User: The target is the molybdopterin synthase sulfur carrier subunit from Gammaproteobacteria.

Target sequence: MIKVLFFGQLKDQVQTGSIEVAQSVEDVANLKKTLVLYHPQWSEYLSADSTLVAVNQTIGNENTLLTDGDEVAFFPPVTGG

Starting nanobody, numbered sequentially along the chain: EVQLLESGGGEVQPGGSLRLSCAASGFTFSSYIMSWYRQAPGKQREWVSTINQGGNTLYAESVKGRFTISRDNAKNTLYLQMSSLRAEDTAVYYCAKNIPTYSGDSIKIDLYWGQGTLVTVKP

Here is the predicted structure of the unmutated complex.
């Protein structure tokens, strides 16, 4: 189980603040593919160039490994508001 | 009542093939994302593959290229075609229905499990 949080403009684009993912995922890149499988329209919002990622409150990247129970936050490079 | 009934498990030699089926009832099958999980003796249950409503698929790295998930919405049936089987693939395989729950600003994906079917790959 991985908890995913969406912040800033990204939260508005995906129209939700969080989603819990039950399947195991190896890294952030695979998590994004899983989220797109659930919500195909999210693909343009979750591109590597459009988002920053933090795993358990530590800045990460596409290759950051994930373990069951992790909390992954996505947010835009520029926080709107 | 939601019911998921797996079948097609059995004993097979290394390098062999099996096709698992999951007969679904009690819900609109075509409207749900479906997954396969497996649990080897003494291990935690692990994700194998997922297929969405439109037929898009995703696989665990350990089975990519060897397993193929598919669905037949007319028959309310989920499939897992397994090829190039290895001893490490020995497990009880479970069909799972992905159930989204919406609460305020959050989505939680729950899983409803079938009974499981045993696959044994001989050493």
């Amino acid at each position: 189980m991985i908890k995913v949080l969406f912040f800033g403009q990204l939260k508005d684009q995906v129209q939700t603040g969080s989603i819990e993912v039950a399947q195991s995922v190896e890294d952030v890149a695979n998590l994004k593919k899983t989220l797109v499988l659930y919500h195909p329209q999210w693909s343009e919002y979750l591109s590597a160039d459009s988002t920053l990622v933090a795993v358990n409150q530590t800045i990460g990247n596409e290759n950051t490994l994930l373990t069951d129970g992790d909390e992954v936050a996505f947010f835009p490079p520029v926080t709107g508001g | 009542e939601v019911q998921l009934l797996e079948s097609g498990g059995g004993e097979v030699q290394p390098g062999g093939s099996l096709r698992l089926s999951c007969a679904a009832s009690g819900f609109t099958f075509s409207s749900y994302i479906m997954s396969w999980y497996r649990q080897a003796p003494g291990k935690q249950r692990e994700w194998v593959s997922t297929i969405n409503q439109g037929g898009n698929t995703l696989y665990a790295e350990s089975v990519k290229g060897r397993f193929t998930i598919s669905r037949d919405n007319a028959k309310n049936t989920l499939y897992l075609q397994m090829s190039s089987l290895r001893a490490e693939d020995t497990a009880v395989y479970y069909c799972a229905k992905n159930i989204p729950t919406y609460s305020g600003d959050s989505i939680k994906i729950d899983l409803y499990w079938g009974q499981g079917t045993l696959v044994t790959v001989k050493p």

Advisor: All structures and binding effects here are model predictions, so experiments could show something different.

User: What does tyrosine in place of the binder's Ile33 do?

Advisor: The design is predicted to bind far more weakly than the starting nanobody, which remains the reference. Ile33, in CDR1, rests against the target's Tyr38. With tyrosine, no reliable binding pose emerges, which suggests too little room for the ring.

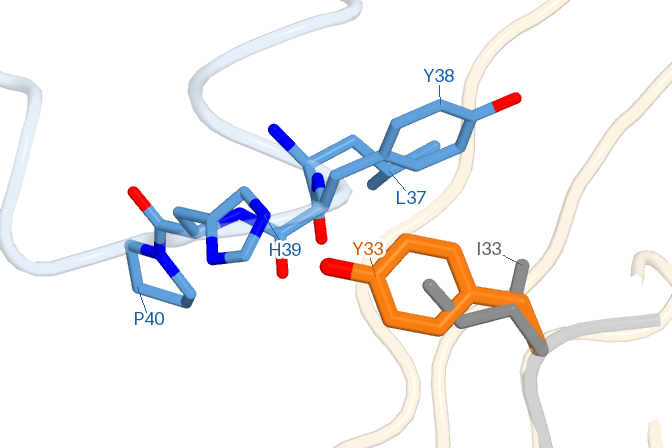
Tyrosine in place of Ile33, overlaid on the reference pose near target Leu37, Tyr38, His39 and Pro40, with the old side chain gray, the new orange and the target blue. Each close-up shows one of several predicted models, with close polar atoms joined by dashes; the discussion ignores those that don't recur across predictions.

User: And leucine in place of Asp110?

Advisor: Predicted affinity increases, and this becomes the reference. The edit removes a negative charge from CDR3, but neither residue touches the target consistently in this comparison, so the contacts don't explain the gain.

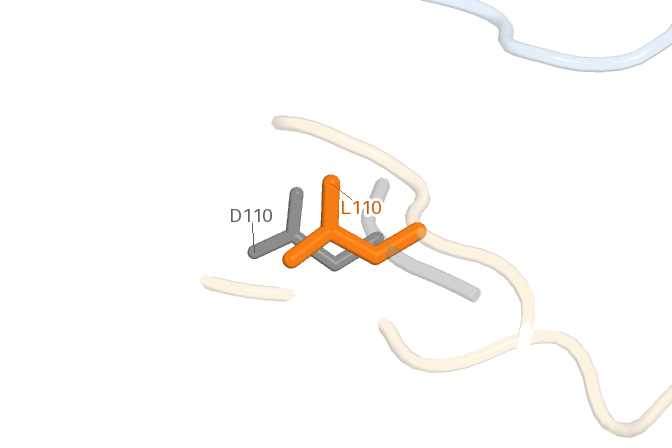
Leucine in place of Asp110, with no target residue close enough to draw.

User: What about asparagine in place of Thr57 with proline in place of Leu111?

Advisor: The pair outperforms the reference in silico, and both edits are kept. CDR2 position 57 still only grazes target Leu37, and CDR3 position 111 still lies against target Ala22. Elsewhere, binder Asn98 and Asp105 gain packing against target Tyr38 and Gly17, respectively. Binder Trp47 loses its hydrogen bond to target Gln23, while binder Lys64 is no longer near the like charge of target Lys33. Proline may steady the loop, but neither edit can be credited alone.

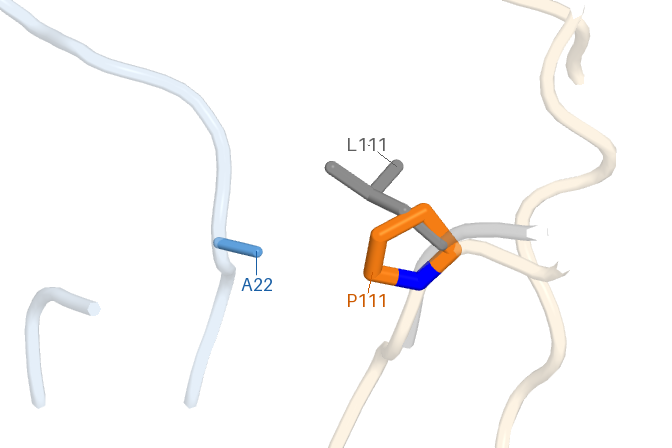
Proline in place of Leu111, beside target Ala22.

User: How does glutamine in place of Asn98 fare?

Advisor: Predicted affinity is about the same, so Asn98 stays. Either amide at this CDR3 position leans on target Tyr38. A new hydrogen bond from the binder's framework Tyr37 to the backbone of target Ala22 brings no evident benefit.

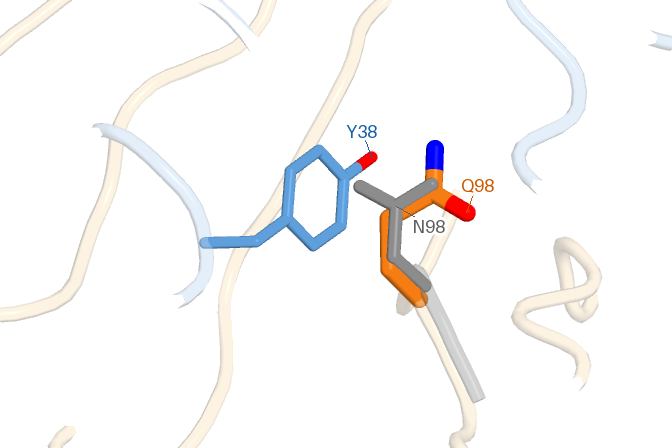
Glutamine in place of Asn98, beside target Tyr38.

User: And valine in place of Ile33?

Advisor: This design is predicted to bind more tightly and becomes the reference. Valine meets target Tyr38 just as isoleucine does. It is similarly branched and hydrophobic but one carbon smaller, so it may fit more comfortably against the ring.

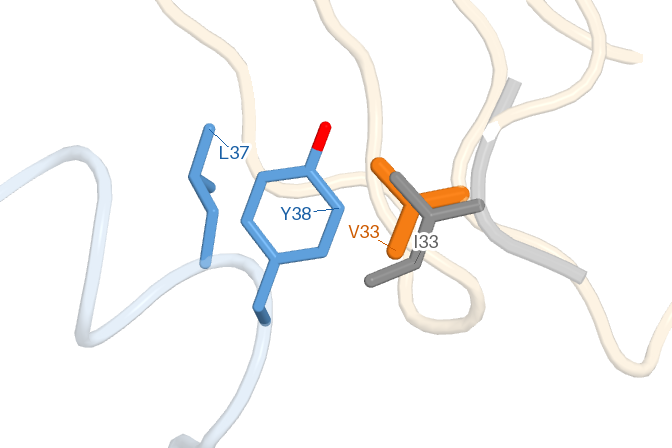
Valine in place of Ile33, near target Leu37 and Tyr38.

User: What about lysine in place of Val33 with isoleucine in place of Asn98?

Advisor: The predicted effect is strongly negative, and both edits are dropped. In the reference, both residues touch target Tyr38, and Asn98 also hydrogen-bonds to it. The edited design finds no dependable pose. Burying a charge or losing the amide's hydrogen bond could each be responsible.

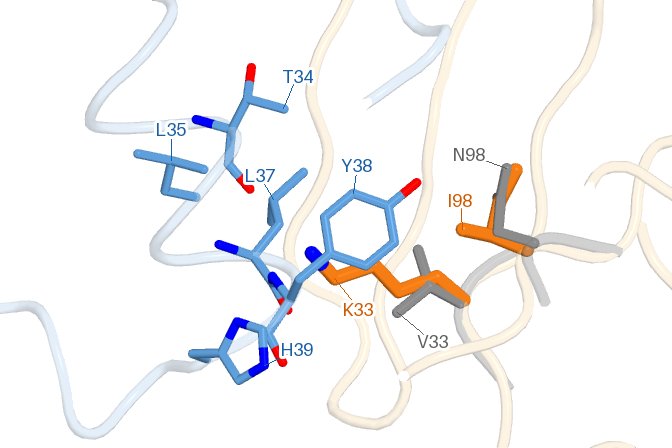
Lysine in place of Val33 and isoleucine in place of Asn98, overlaid on the reference pose near target Thr34, Leu37 and Tyr38.

User: What happens with glutamine in place of Thr50?

Advisor: The design is much less likely to bind, by the model, so Thr50 stays. This CDR2 threonine hydrogen-bonds to target Gln23 and sits against target Leu37. Glutamine can also form hydrogen bonds, but yields no convincing complex, perhaps because it is too long for the space.

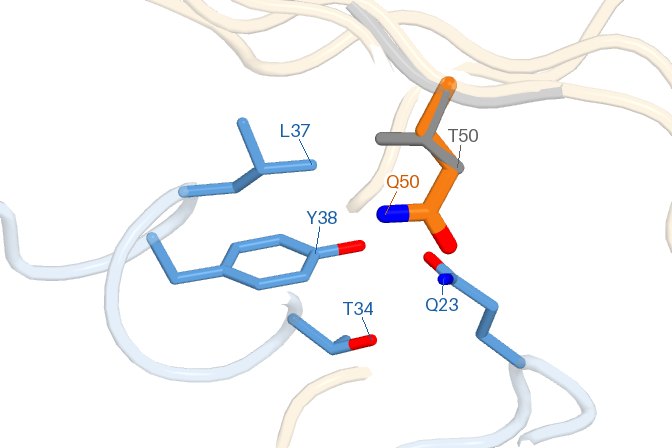
Glutamine in place of Thr50, overlaid on the reference pose near target Gln23, Thr34, Leu37 and Tyr38.

User: And asparagine in place of Val33 with glutamate in place of Asn52?

Advisor: Predicted affinity decreases sharply, and the reference stands. Val33 contacts target Tyr38, while CDR2's Asn52 touches target Leu37 and hydrogen-bonds to its backbone. The edited binder cannot be placed reliably. Added polarity against the ring or a longer, charged residue beside that backbone might be the cause.

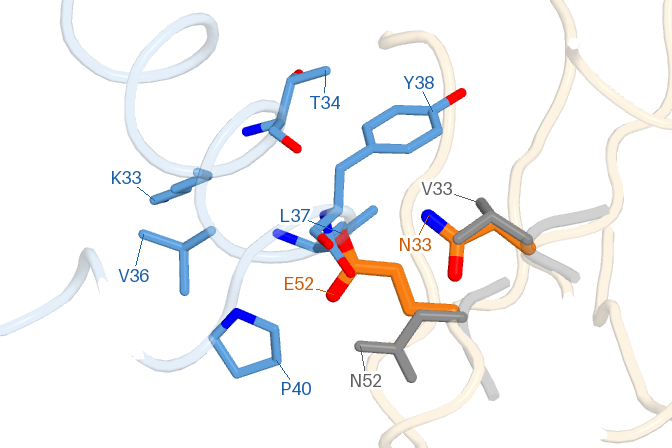
Asparagine in place of Val33 and glutamate in place of Asn52, overlaid on the reference pose near target Lys33, Leu37 and Tyr38.

User: What does leucine in place of Ile109 do?

Advisor: It underperforms in silico, so isoleucine stays. Ile109, in CDR3, nestles against target Ile19, Val21 and Tyr38 and pairs its backbone with target Glu20. Leucine keeps all of this except the Val21 contact, and binder Leu110 loses a contact it now has with target Met1. Since the side chains are isomers, the position of the branch probably matters.

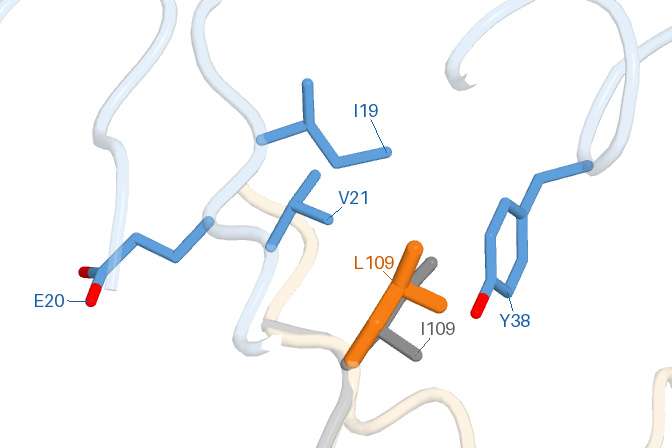
Leucine in place of Ile109, near target Ile19, Glu20, Val21 and Tyr38.

User: How about asparagine in place of Thr50 with isoleucine in place of Leu58?

Advisor: The predicted effect is roughly neutral, and neither edit is kept. Asparagine preserves threonine's contacts with target Gln23 and Leu37, consistent with a short polar residue suiting this spot. Leu58, in CDR2, lies across Lys33, Thr34 and Leu37 of the target's helix, and isoleucine lets go of Thr34. Binder Val33 now reaches target Leu37, and binder Tyr37 and Ile109 hydrogen-bond to the backbone of target Ala22. However, binder Trp47 and Leu110 lose touch with target Ser24 and Met1, respectively.

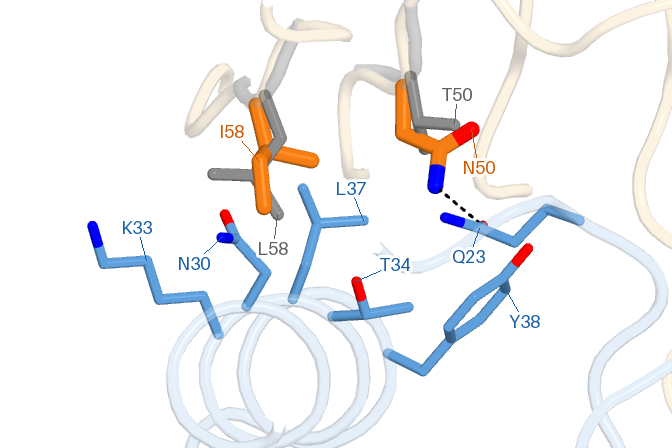
Asparagine in place of Thr50 and isoleucine in place of Leu58, near target Gln23, Lys33, Thr34 and Leu37.

User: And valine in place of Leu58?

Advisor: It is predicted to bind about as tightly, so the reference is unchanged. Valine reaches target Lys33 and Leu37 but not Thr34, and the contacts with target Ser24 and Met1 again disappear. The lost packing seems to contribute little.

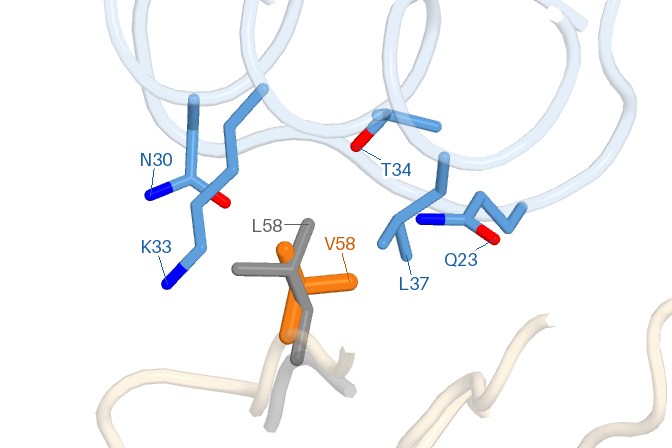
Valine in place of Leu58, near target Lys33, Thr34 and Leu37.

User: What if valine in place of Leu58 comes with lysine in place of Thr101?

Advisor: The design performs on a par with the reference in silico and is not adopted. Valine again gives up target Thr34, and binder Leu110 leaves target Met1. Neither residue at CDR3 position 101 makes a lasting target contact, which may be why the charge is tolerated.

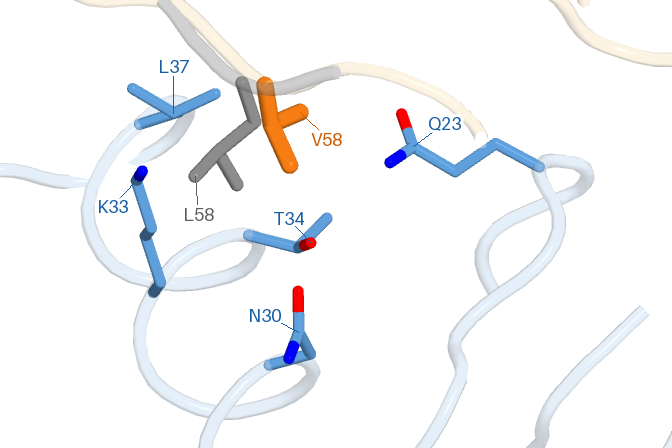
Valine in place of Leu58 in the paired design, near target Lys33, Thr34 and Leu37.

User: What about phenylalanine in place of Asn52?

Advisor: The design is predicted to bind far more weakly, so Asn52 stays. No trustworthy pose remains. Phenylalanine's side chain cannot hydrogen-bond to the backbone of target Leu37 as asparagine's can, and its bulk may crowd the helix.

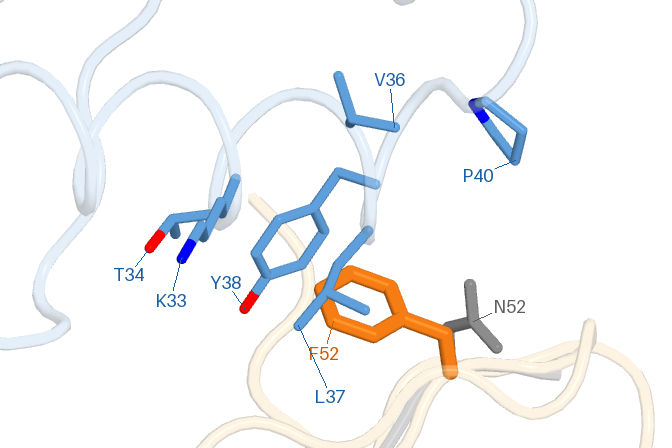
Phenylalanine in place of Asn52, overlaid on the reference pose near target Val36, Leu37 and Tyr38.

User: And phenylalanine in place of Leu58?

Advisor: It underperforms by a wide margin in silico and is discarded. Leucine fits against target Lys33, Thr34 and Leu37, whereas phenylalanine leaves the binder without a settled pose. As valine is tolerated, the large, rigid ring is the likely problem.

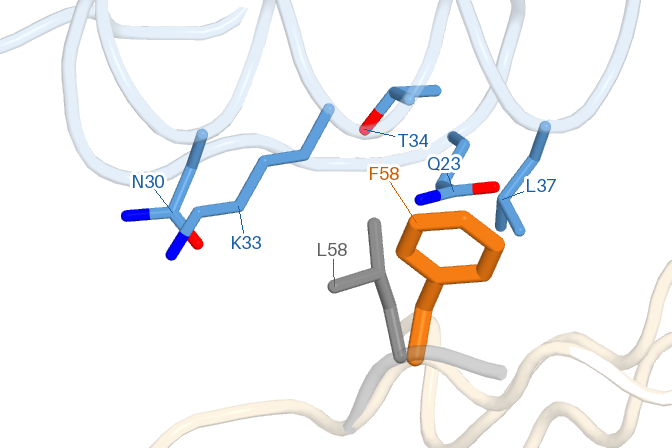
Phenylalanine in place of Leu58, overlaid on the reference pose near target Lys33, Thr34 and Leu37.

User: How does proline in place of Leu58 fare with valine in place of Ile107?

Advisor: Binding is much less likely, by the model, and the reference holds. Besides Leu58's helix contacts, the reference has CDR3's Ile107 against target Thr16 and Ile19, its backbone paired with target Ser18 and Glu20. The edited design has no reliable pose. Proline could distort the backbone, or valine could leave a gap, but their effects can't be separated.

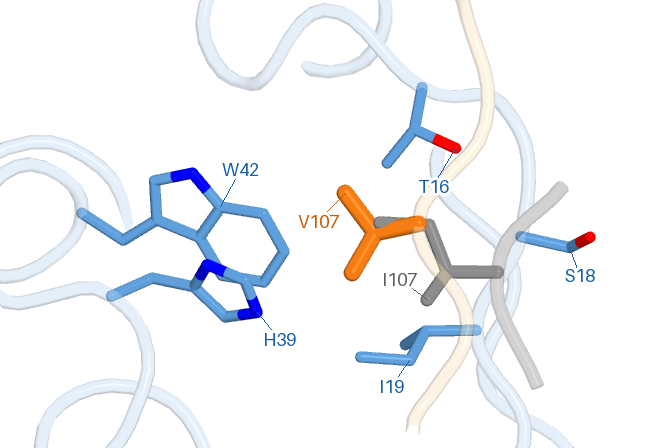
Valine in place of Ile107, near target Thr16, Ser18 and Ile19.

User: What about asparagine in place of Leu58 with histidine in place of Ser106?

Advisor: Predicted affinity hardly changes, so neither edit is carried forward. Asparagine keeps target Lys33 but loses Thr34 and Leu37. In CDR3, Ser106 hydrogen-bonds to target Ser18. Histidine does too, adds bonds to that residue's backbone and to target Glu20, and lies along target Ser18, Ile19 and Glu20. Gains on the strand may offset losses on the helix, or both may matter little.

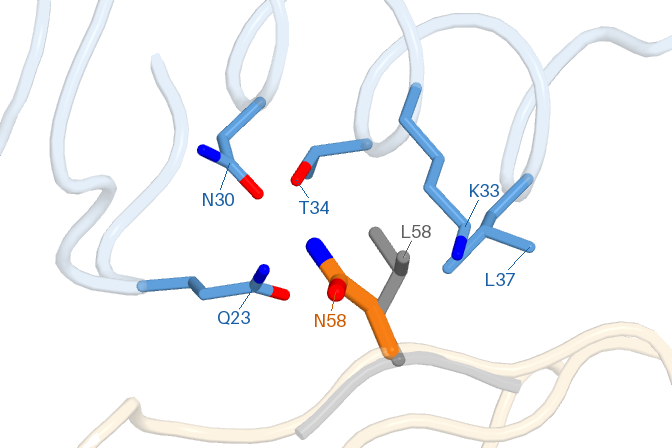
Asparagine in place of Leu58, near target Lys33, Thr34 and Leu37.

User: And isoleucine in place of Asn52 with aspartate in place of Leu58?

Advisor: The predicted effect is large and negative, and both edits are dropped. The design has no credible pose. Isoleucine lacks the amide that bonds to the backbone of target Leu37, and aspartate puts a charge where leucine covers the helix. Either could be harmful, even with the target's positive Lys33 nearby.

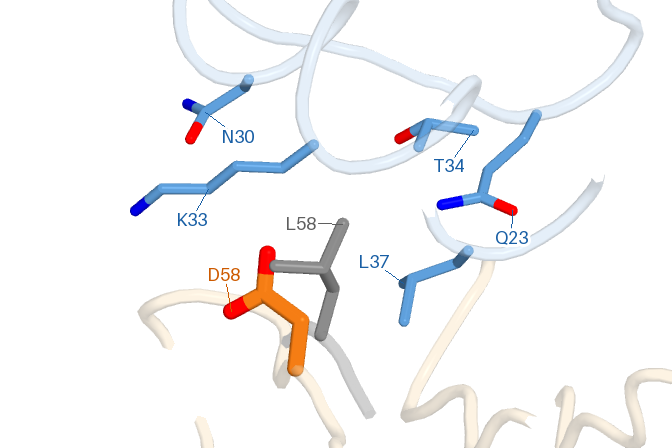
Aspartate in place of Leu58, near target Lys33, Thr34 and Leu37.

User: Which design is best overall?

Advisor: It is the one with valine in place of Ile33, asparagine in place of Thr57, leucine in place of Asp110 and proline in place of Leu111. It is predicted to bind far more tightly than the starting nanobody, with a confidently modelled interface.

Its sequence: EVQLLESGGGEVQPGGSLRLSCAASGFTFSSYVMSWYRQAPGKQREWVSTINQGGNNLYAESVKGRFTISRDNAKNTLYLQMSSLRAEDTAVYYCAKNIPTYSGDSIKILPYWGQGTLVTVKP

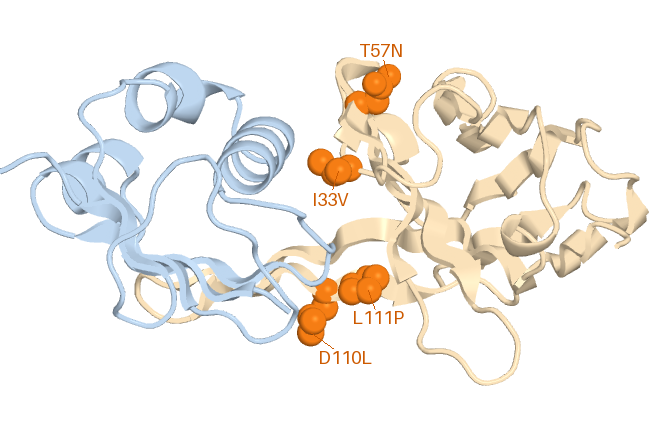
The final complex, with the target pale blue, the binder pale orange and the edited side chains as orange spheres.

User: What does this target want from a binder?

Advisor: The predictions favor a CDR3 that pairs its backbone with target residues Gly17, Ser18 and Glu20. Binder Ile107 and Ile109 supply hydrophobic packing there, with isoleucine preferred over leucine at 109, and Asp105 forms a salt bridge with target Lys11. Leucine is favored over aspartate at 110, while Pro111 is supported only together with Asn57.

Against the target's helix, they favor compact binder side chains: a small hydrophobic valine at 33 and an amide at 98 for target Tyr38, a short polar residue at 50 for target Gln23, and asparagine at 52 for the backbone of target Leu37. Position 58 accepts leucine or valine.

They argue against aromatic rings at binder positions 33, 52 and 58, and against glutamine at 50. Charges at 33, 52 or 58 and proline at 58 also look risky, though that evidence comes only from paired edits.